# A nanobody against archaeal ribosomal protein S8

The surface this nanobody covers on archaeal 30S ribosomal protein S8 centers on an exposed loop carrying two prolines and a phenylalanine, flanked by a helix and a strand.

Target sequence: MVQIDIISNMMSAIRNAEAVRKREVIIYPSSKFAIQILKLLKQEGYIEDFQVINDGRGNKLRILLNGSINDCKAIKPRFPVSRDSIHEYVRQYLPSREIGILIISTSKGIKTHKECIEENIGGVLVAYVY

Starting nanobody: EVQLVESGGGLVQPGGSLRLSCAASGSISSIGIKAWYRQAPGKGRELVAGIFRDGSIYYADSVKGRFTISRDNAKNTLYLQMNSLRPEDTAVYYCAFLKFLGRGGEIEVYWGQGTLVTVSS

Folding the sequences together gives this model.
């Protein structure tokens, strides 16, 4: 049976939609984790908005795109990063120290690498966007 | 080259305990993280616990307080003590050694073949 990876599928779908300048993409199924990532992407200006569409069986996510994403991808496998090692992954995955975000799952919620550095916490590296 | 062999999986009732072992062969001085992952039916492989080279430890929230990761560096063995097991802990458990590839944070992951843990209500 094919394994469903909601986050990997979502990030791939967003990347593909941005590459052809689509205005939206529909993701199924939703998850709380996916919604938290979308909230972060909206806050950081990478998407315009998103909507949860109730269809009576597992919800859909409608993601409204604004052309702000050049690349995005889920990082597999997910692995823990310490507060002291985050800058190495910024260097590896992002085009510069000042462009893009790493999405990190922490005990205090989903955060950007900048928030993790500010709060002096580590977490699990989930994805990058720039 | 690192080869990893997991053992200790089995069938256990809810509330029970199991201890997983991961025997590593080979010599890799660059291993930065030793970790346990698991994959439940119909789900992706998820991180359960990890030990950094400096001995600091990460646990996923779902297992915190119930699972204990440890290592024996002399035997090149990683352990996972799983207590208070629940049906949702049912999964194939994989040992992984994450090799840090120099500057820039690149990693190489060595995987074991997995050991099945079934928690039957």
């Amino acid at each position: 049976m094919v394994q469903i990876d909601i986050i990997s599928n979502m990030m791939s779908a967003i990347r593909n939609a941005e590459a052809v300048r689509k205005r939206e993409v529909i993701i199924y199924p939703s998850s709380k984790f996916a919604i938290q990532i979308l909230k972060l992407l909206k806050q950081e200006g990478y998407i315009e908005d998103f909507q949860v569409i109730n269809d009576g069986r597992g919800n859909k996510l409608r993601i409204l795109l604004n052309g702000s994403i050049n690349d995005c991808k889920a990082i597999k496998p997910r692995f823990p990063v310490s507060r002291d090692s985050i800058h190495e992954y910024v260097r590896q995955y992002l085009p510069s120290r000042e462009i893009g975000i790493l999405i990190i799952s922490t005990s205090k919620g989903i955060k950007t690498h900048k928030e993790c550095i500010e709060e002096n916490i580590g977490g699990v590296l989930v994805a990058y966007v720039y | 080259e690192v080869q990893l062999v997991e053992s200790g999986g089995g069938l256990v009732q809810p509330g029970g305990s199991l201890r997983l072992s991961c025997a590593a062969s080979g010599s890799i001085s660059s291993i930065g993280i030793k970790a346990w992952y698991r994959q439940a039916p119909g789900k992706g492989r998820e991180l359960v616990a990890g030990i950094f080279r400096d001995g600091s430890i990460y646990y996923a929230d779902s297992v915190k307080g119930r699972f204990t990761i440890s290592r024996d560096n002399a035997k090149n063995t990683l352990y996972l003590q799983m207590n208070s097991l629940r049906p949702e802990d049912t999964a194939v458990y994989y040992c992984a050694f994450l090799k840090f590839l120099g500057r820039g944070g690149e990693i190489e992951v060595y995987w074991g073949q997995g050991t099945l843990v079934t928690v039957s209500s």

Numbering is sequential along each chain, with no antibody scheme. At the outset, the binder's Ile33, Tyr37, Leu47, Phe52, Tyr58, Leu98, Ile107, Val109 and Trp111 gather around the target loop from Pro77 to Ser82, while CDR3 reaches toward the helix at target Gln92. All structures and binding effects here are computed, and none has been tested experimentally.

Each design modifies the best one so far, called the working design. Substitutions always refer to the binder.

## 1. L98Y

L98Y is predicted to bind more loosely than the starting design, which we keep. Leu98 in CDR3 packs against target Phe79, and with tyrosine the binder has no reliable modeled position. A rigid ring with a polar hydroxyl may be too much for this space.

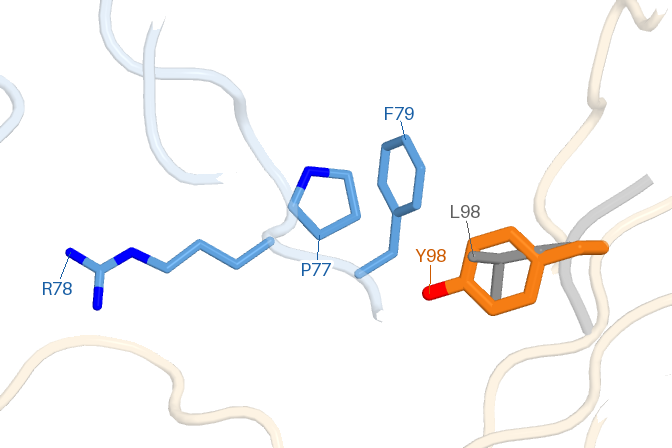
L98Y overlaid on the earlier pose near target Pro77, Arg78 and Phe79, with the old side chain gray, the new one orange and target residues blue. Throughout, dashed lines are the polar contacts of just the one model drawn; the text goes by what most predictions agree on, which may be fewer bonds.

## 2. I33V/Y58N/F100Y

Taken as a set, I33V/Y58N/F100Y appears to disfavor predicted binding and is dropped. Binder Ile33 and Tyr58 both rest on target Pro80, Tyr58 also covers Val124, and Phe100 only grazes Tyr89. The new pose is uncertain, but shrinking both partners of Pro80 could remove useful hydrophobic packing.

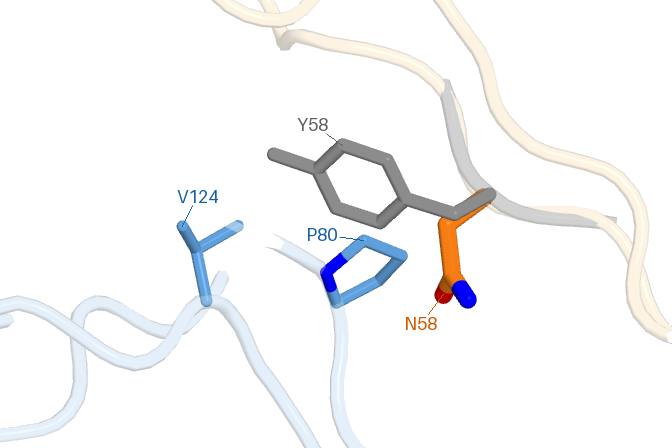
Y58N overlaid on the earlier pose beside target Pro80 and Val124.

## 3. F52I/L98F/G105N

With F52I/L98F/G105N, the binder is predicted to hold the target more loosely, so the working design stays. Binder Phe52 lies along target Pro80, Val81 and Ser82, and Gly105 skims the helix. No clear pose emerges. Another ring at position 98 is a suspect, though the three effects cannot be separated.

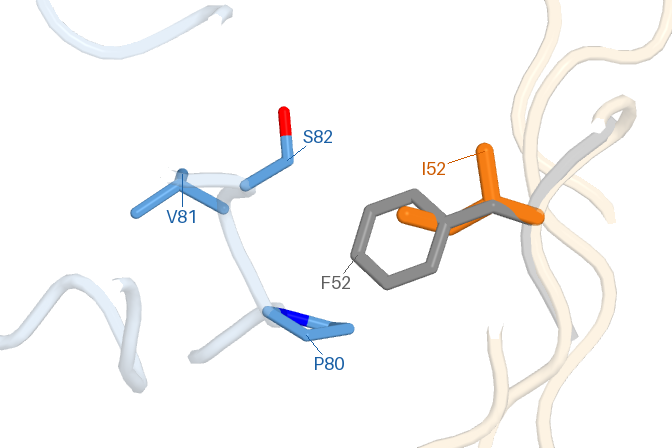
F52I overlaid on the earlier pose beside target Pro80, Val81 and Ser82.

## 4. G32Y/Y58W/L98F

Predicted binding after G32Y/Y58W/L98F is reduced, and the set is discarded. Binder Gly32 has no steady partner, whereas Tyr58 and Leu98 already meet the target loop. All three side chains grow, so crowding is plausible, but the placement is too uncertain to show it.

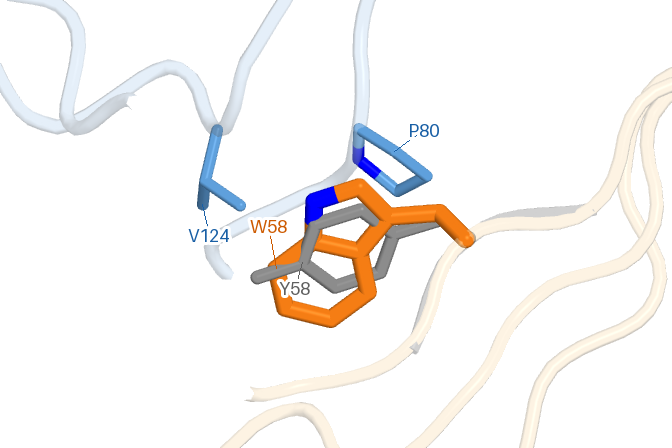
Y58W overlaid on the earlier pose beside target Pro80 and Val124.

## 5. L98E/F100N/G105I

Modeled affinity after L98E/F100N/G105I stands below that of the working design, which is retained. Binder positions 100 and 105 have only glancing helix contacts to lose. The variant docks ambiguously, perhaps because glutamate brings a charge to where leucine meets the nonpolar ring of target Phe79.

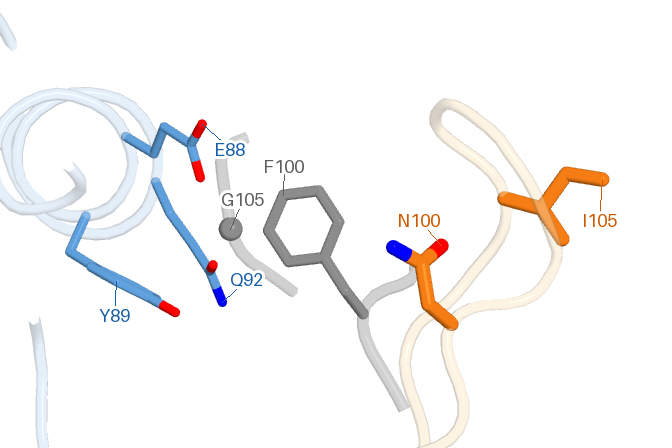
G105I/F100N overlaid on the earlier pose near target Glu88, Tyr89 and Gln92.

## 6. F52L/I57T/F100P

F52L/I57T/F100P is expected to bind more tightly and becomes the working design. Binder Leu52 keeps the contacts with target Pro80, Val81 and Ser82, so these need no aromatic ring. Position 57 still has no steady partner, while Pro100 now packs on target Tyr89.

Elsewhere, binder Ile33 gains target Phe79, and the Gly105 backbone hydrogen-bonds to target Tyr93. Proline may steady CDR3 against the helix, although its contribution is not isolated.

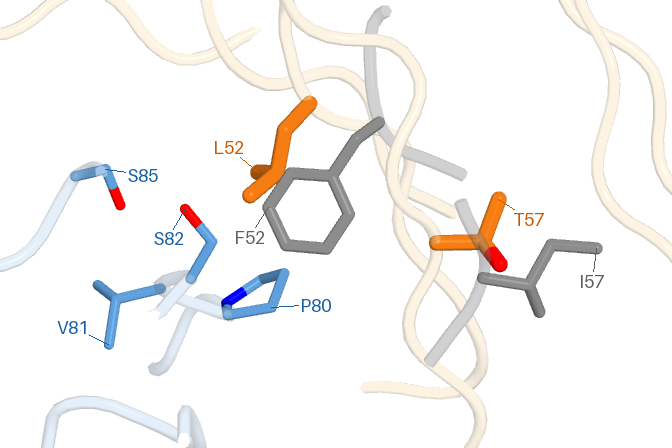
F52L/I57T with target Pro80, Val81, Ser82 and Ser85.

## 7. L98G/G104K/G105L

Together, L98G/G104K/G105L appears to disfavor modeled binding strongly and is set aside. In the working design, the backbones of binder Gly104 and Gly105 bond to target Gln92 and Tyr93. The variant has no dependable pose. It removes the side chain facing target Phe79 and may also restrict a turn that relies on glycine's flexibility.

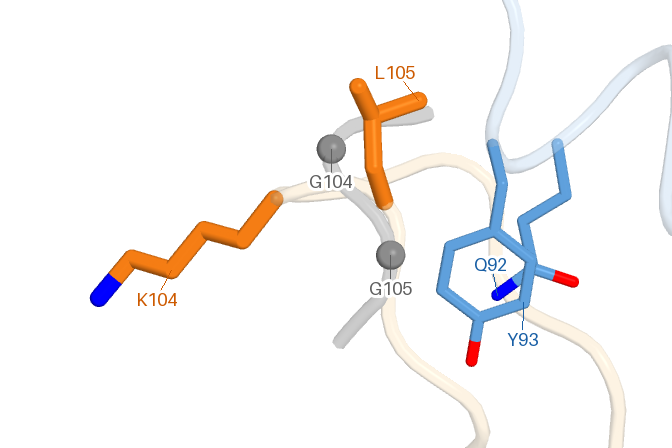
G105L/G104K near target Gln92 and Tyr93.

## 8. L98I

With L98I, the binder is predicted to bind about as before, and we keep leucine. Isoleucine packs on target Phe79 just as leucine does. Set beside the tyrosine result, this suggests that aliphatic character and size matter more here than branching.

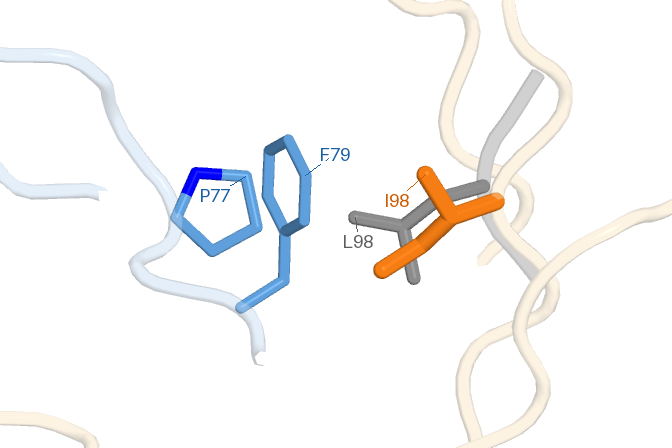
L98I beside target Pro77 and Phe79.

## 9. G32N

Predicted binding after G32N is improved, and this becomes the working design. Where glycine had no steady contact, the CDR1 asparagine hydrogen-bonds to target Glu88. Its amide is a natural donor for a carboxylate, and the new bond seems to outweigh the loss of the one between the binder's Glu106 backbone and target Gln92.

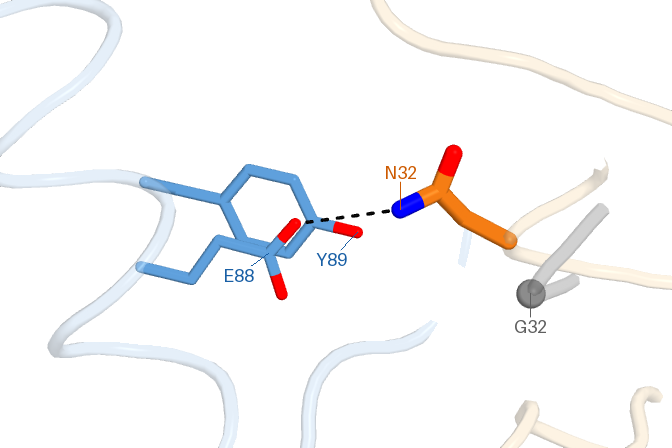
G32N beside target Glu88 and Tyr89.

## 10. I28T/G104R/I107Q

Modeled affinity after I28T/G104R/I107Q falls far below that of the working design, so none is kept. Binder Ile28 has no steady partner, the Gly104 backbone now bonds to target Lys73, and Ile107 packs on Phe79. With no trustworthy new pose, we can only suspect that arginine disturbs the turn near that lysine, or that glutamine covers the ring poorly.

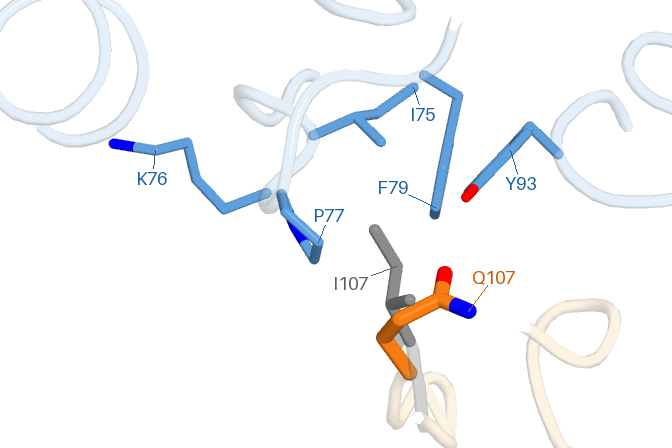
I107Q among target Lys76, Pro77, Phe79 and Tyr93.

## 11. L98I/G104V/G105D

L98I/G104V/G105D is predicted to bind far more loosely and is dropped, with no convincing pose. L98I was modeled as neutral in an earlier background, which points toward the glycines. Valine could strain the backbone that reaches target Lys73, while aspartate adds charge where Gly105 brushes target Tyr93 and Tyr128.

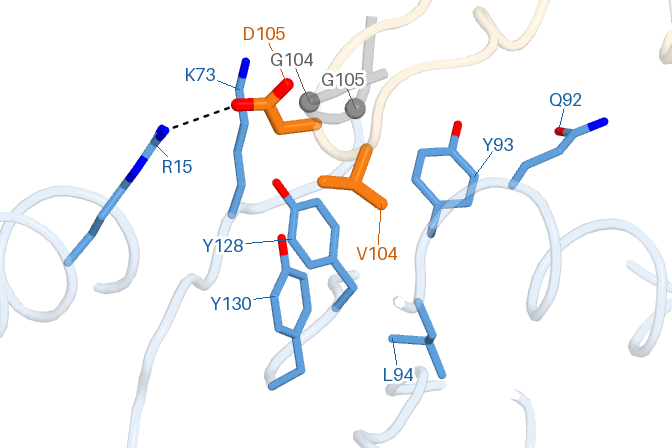
G105D/G104V near target Lys73, Gln92, Tyr93 and Tyr128.

## 12. V109M

Taken on its own, V109M appears to disfavor predicted binding strongly, so valine stays. Binder Val109 packs on target Pro77, and methionine leaves the complex without a well-defined arrangement. Both are hydrophobic, so shape is the likelier issue: a short, branched side chain may fit where a long one cannot.

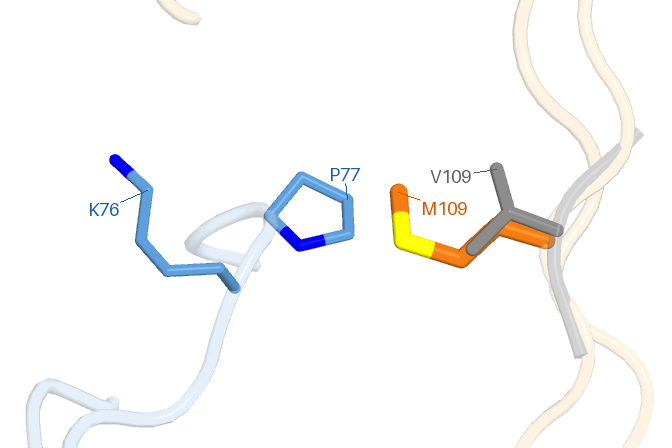
V109M overlaid on the earlier pose beside target Lys76 and Pro77.

## 13. L52I/G105V/I107M

Once L52I/G105V/I107M is introduced, the binder is predicted to bind more tightly, and we carry all three forward. Binder Ile52 preserves the contacts along target Pro80 to Ser82, so isoleucine, also present in design 3, is acceptable here. The Val105 backbone bonds to target Gln92, and Met107 spans Phe79 and Tyr89, as suits a flexible, nonpolar side chain between rings.

New hydrogen bonds also join binder Asn32 to target Tyr89, binder Asp54 to Ser82, and binder Arg103 to the Pro95 backbone. The gain may reflect a general reseating of the loops.

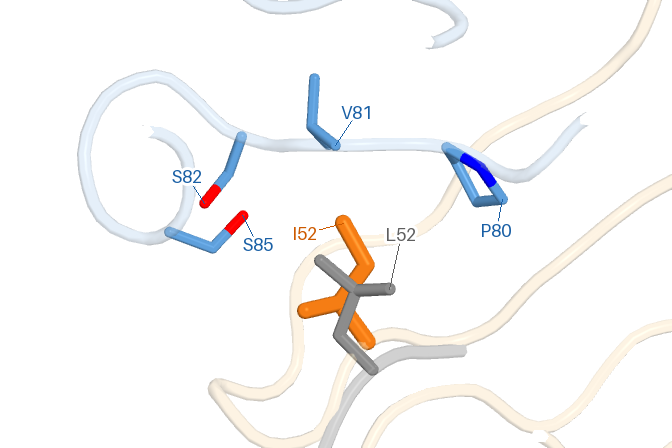
L52I beside target Pro80, Val81, Ser82 and Ser85.

## 14. P100E/G102K/R103I

Predicted binding after P100E/G102K/R103I is sharply reduced, and the working design stands. Binder Pro100 and Gly102 only graze target Gln92, but Arg103 bonds to the backbone of Leu94 and Pro95, which an isoleucine side chain cannot do. Replacing proline and glycine may also reshape CDR3, though the pose is too doubtful to tell.

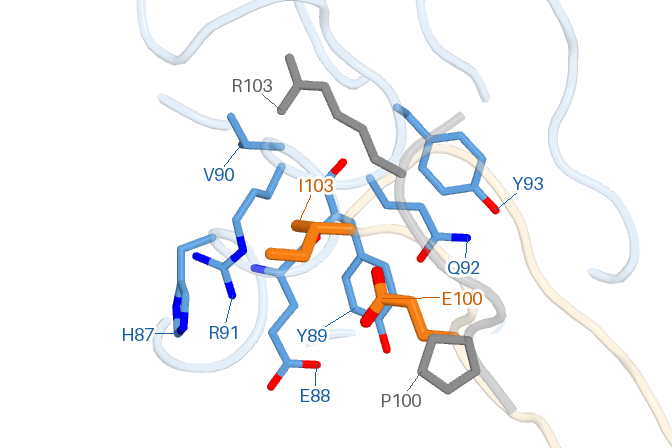
R103I/P100E overlaid on the earlier pose along the target helix, including Glu88, Tyr89, Gln92 and Tyr93.

## 15. N32H/I52P/Y58F

Modeled affinity after N32H/I52P/Y58F stands below that of the working design, which we retain. Binder His32 keeps the bond to target Glu88 but loses Tyr89, and Pro52 holds Pro80 but gives up Val81 and Ser82. Phe58 still covers target Pro80 and Val124, so the first two substitutions are the likelier causes.

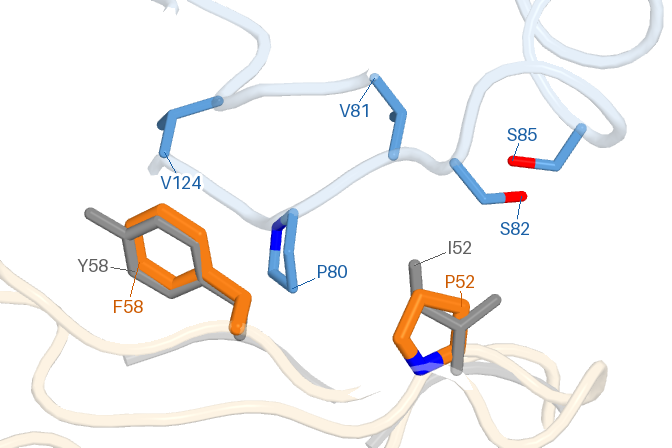
I52P/Y58F with target Pro80, Val81, Ser82 and Val124.

## 16. Y58F/M107Q/V109W

Y58F/M107Q/V109W is expected to bind far more loosely and is not kept. Binder Gln107 leaves target Phe79 and Tyr89 to pack on Tyr93, hydrogen-bonding to it and to the Lys76 backbone. Trp109 bonds to that backbone too and covers target Pro77 and Phe79, while Phe58 trades Val124 for Phe79.

Meanwhile, binder Leu47 loses target Val124, and the Gly104 and Val105 backbones release Gln92. The new contacts seem to come at the price of displacing the binder from established ones.

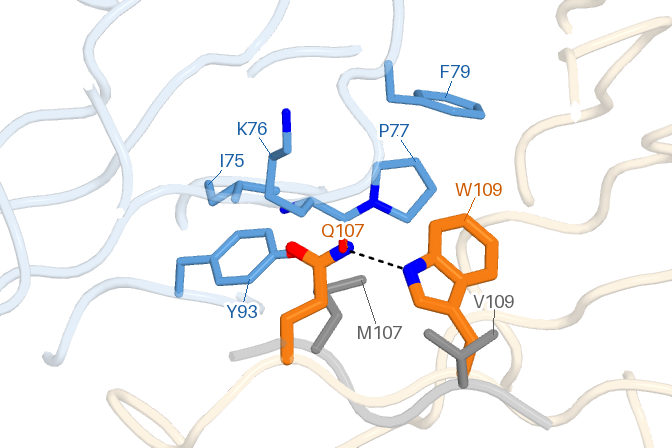
M107Q/V109W near target Lys76, Pro77, Phe79 and Tyr93, with the old binder overlaid on the new pose.

## What this target wants

The best overall is design 13, which carries G32N/F52I/I57T/F100P/G105V/I107M. It is predicted to bind far better than the starting nanobody, with a confidently modeled interface.

Final nanobody: EVQLVESGGGLVQPGGSLRLSCAASGSISSINIKAWYRQAPGKGRELVAGIIRDGSTYYADSVKGRFTISRDNAKNTLYLQMNSLRPEDTAVYYCAFLKPLGRGVEMEVYWGQGTLVTVSS

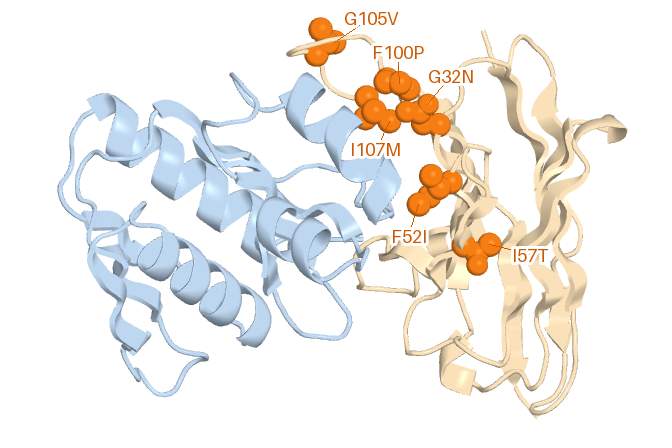
The final complex, with the target pale blue, the binder pale orange and side chains that differ from the start as orange spheres.

The predictions favor close hydrophobic packing around target Pro77, Phe79 and Pro80. On the binder, that means leucine or isoleucine at 52 and 98, valine at 109 and methionine at 107, supported by Ile33, Tyr37, Leu47, Tyr58 and Trp111.

Around this core, they favor well-placed polar contacts. Binder Asn32 meets target Glu88 and Tyr89, Arg103 reaches the Leu94 and Pro95 backbone, and Glu106 forms a salt bridge with Lys73. The backbones of Gly104 and Val105 hold target Gln92, with Pro100 possibly shaping the loop. Binder Asp54 bonds to target Ser82 but sits near the like-charged Asp84, a possible liability that no design probes.

The predictions argue most directly against tyrosine at binder position 98 and methionine at 109. With less certainty, because these changes come in combinations, they also disfavor other rings or a charge at 98, glutamine at 107, tryptophan at 109, proline at 52, and replacing Arg103 or Gly104.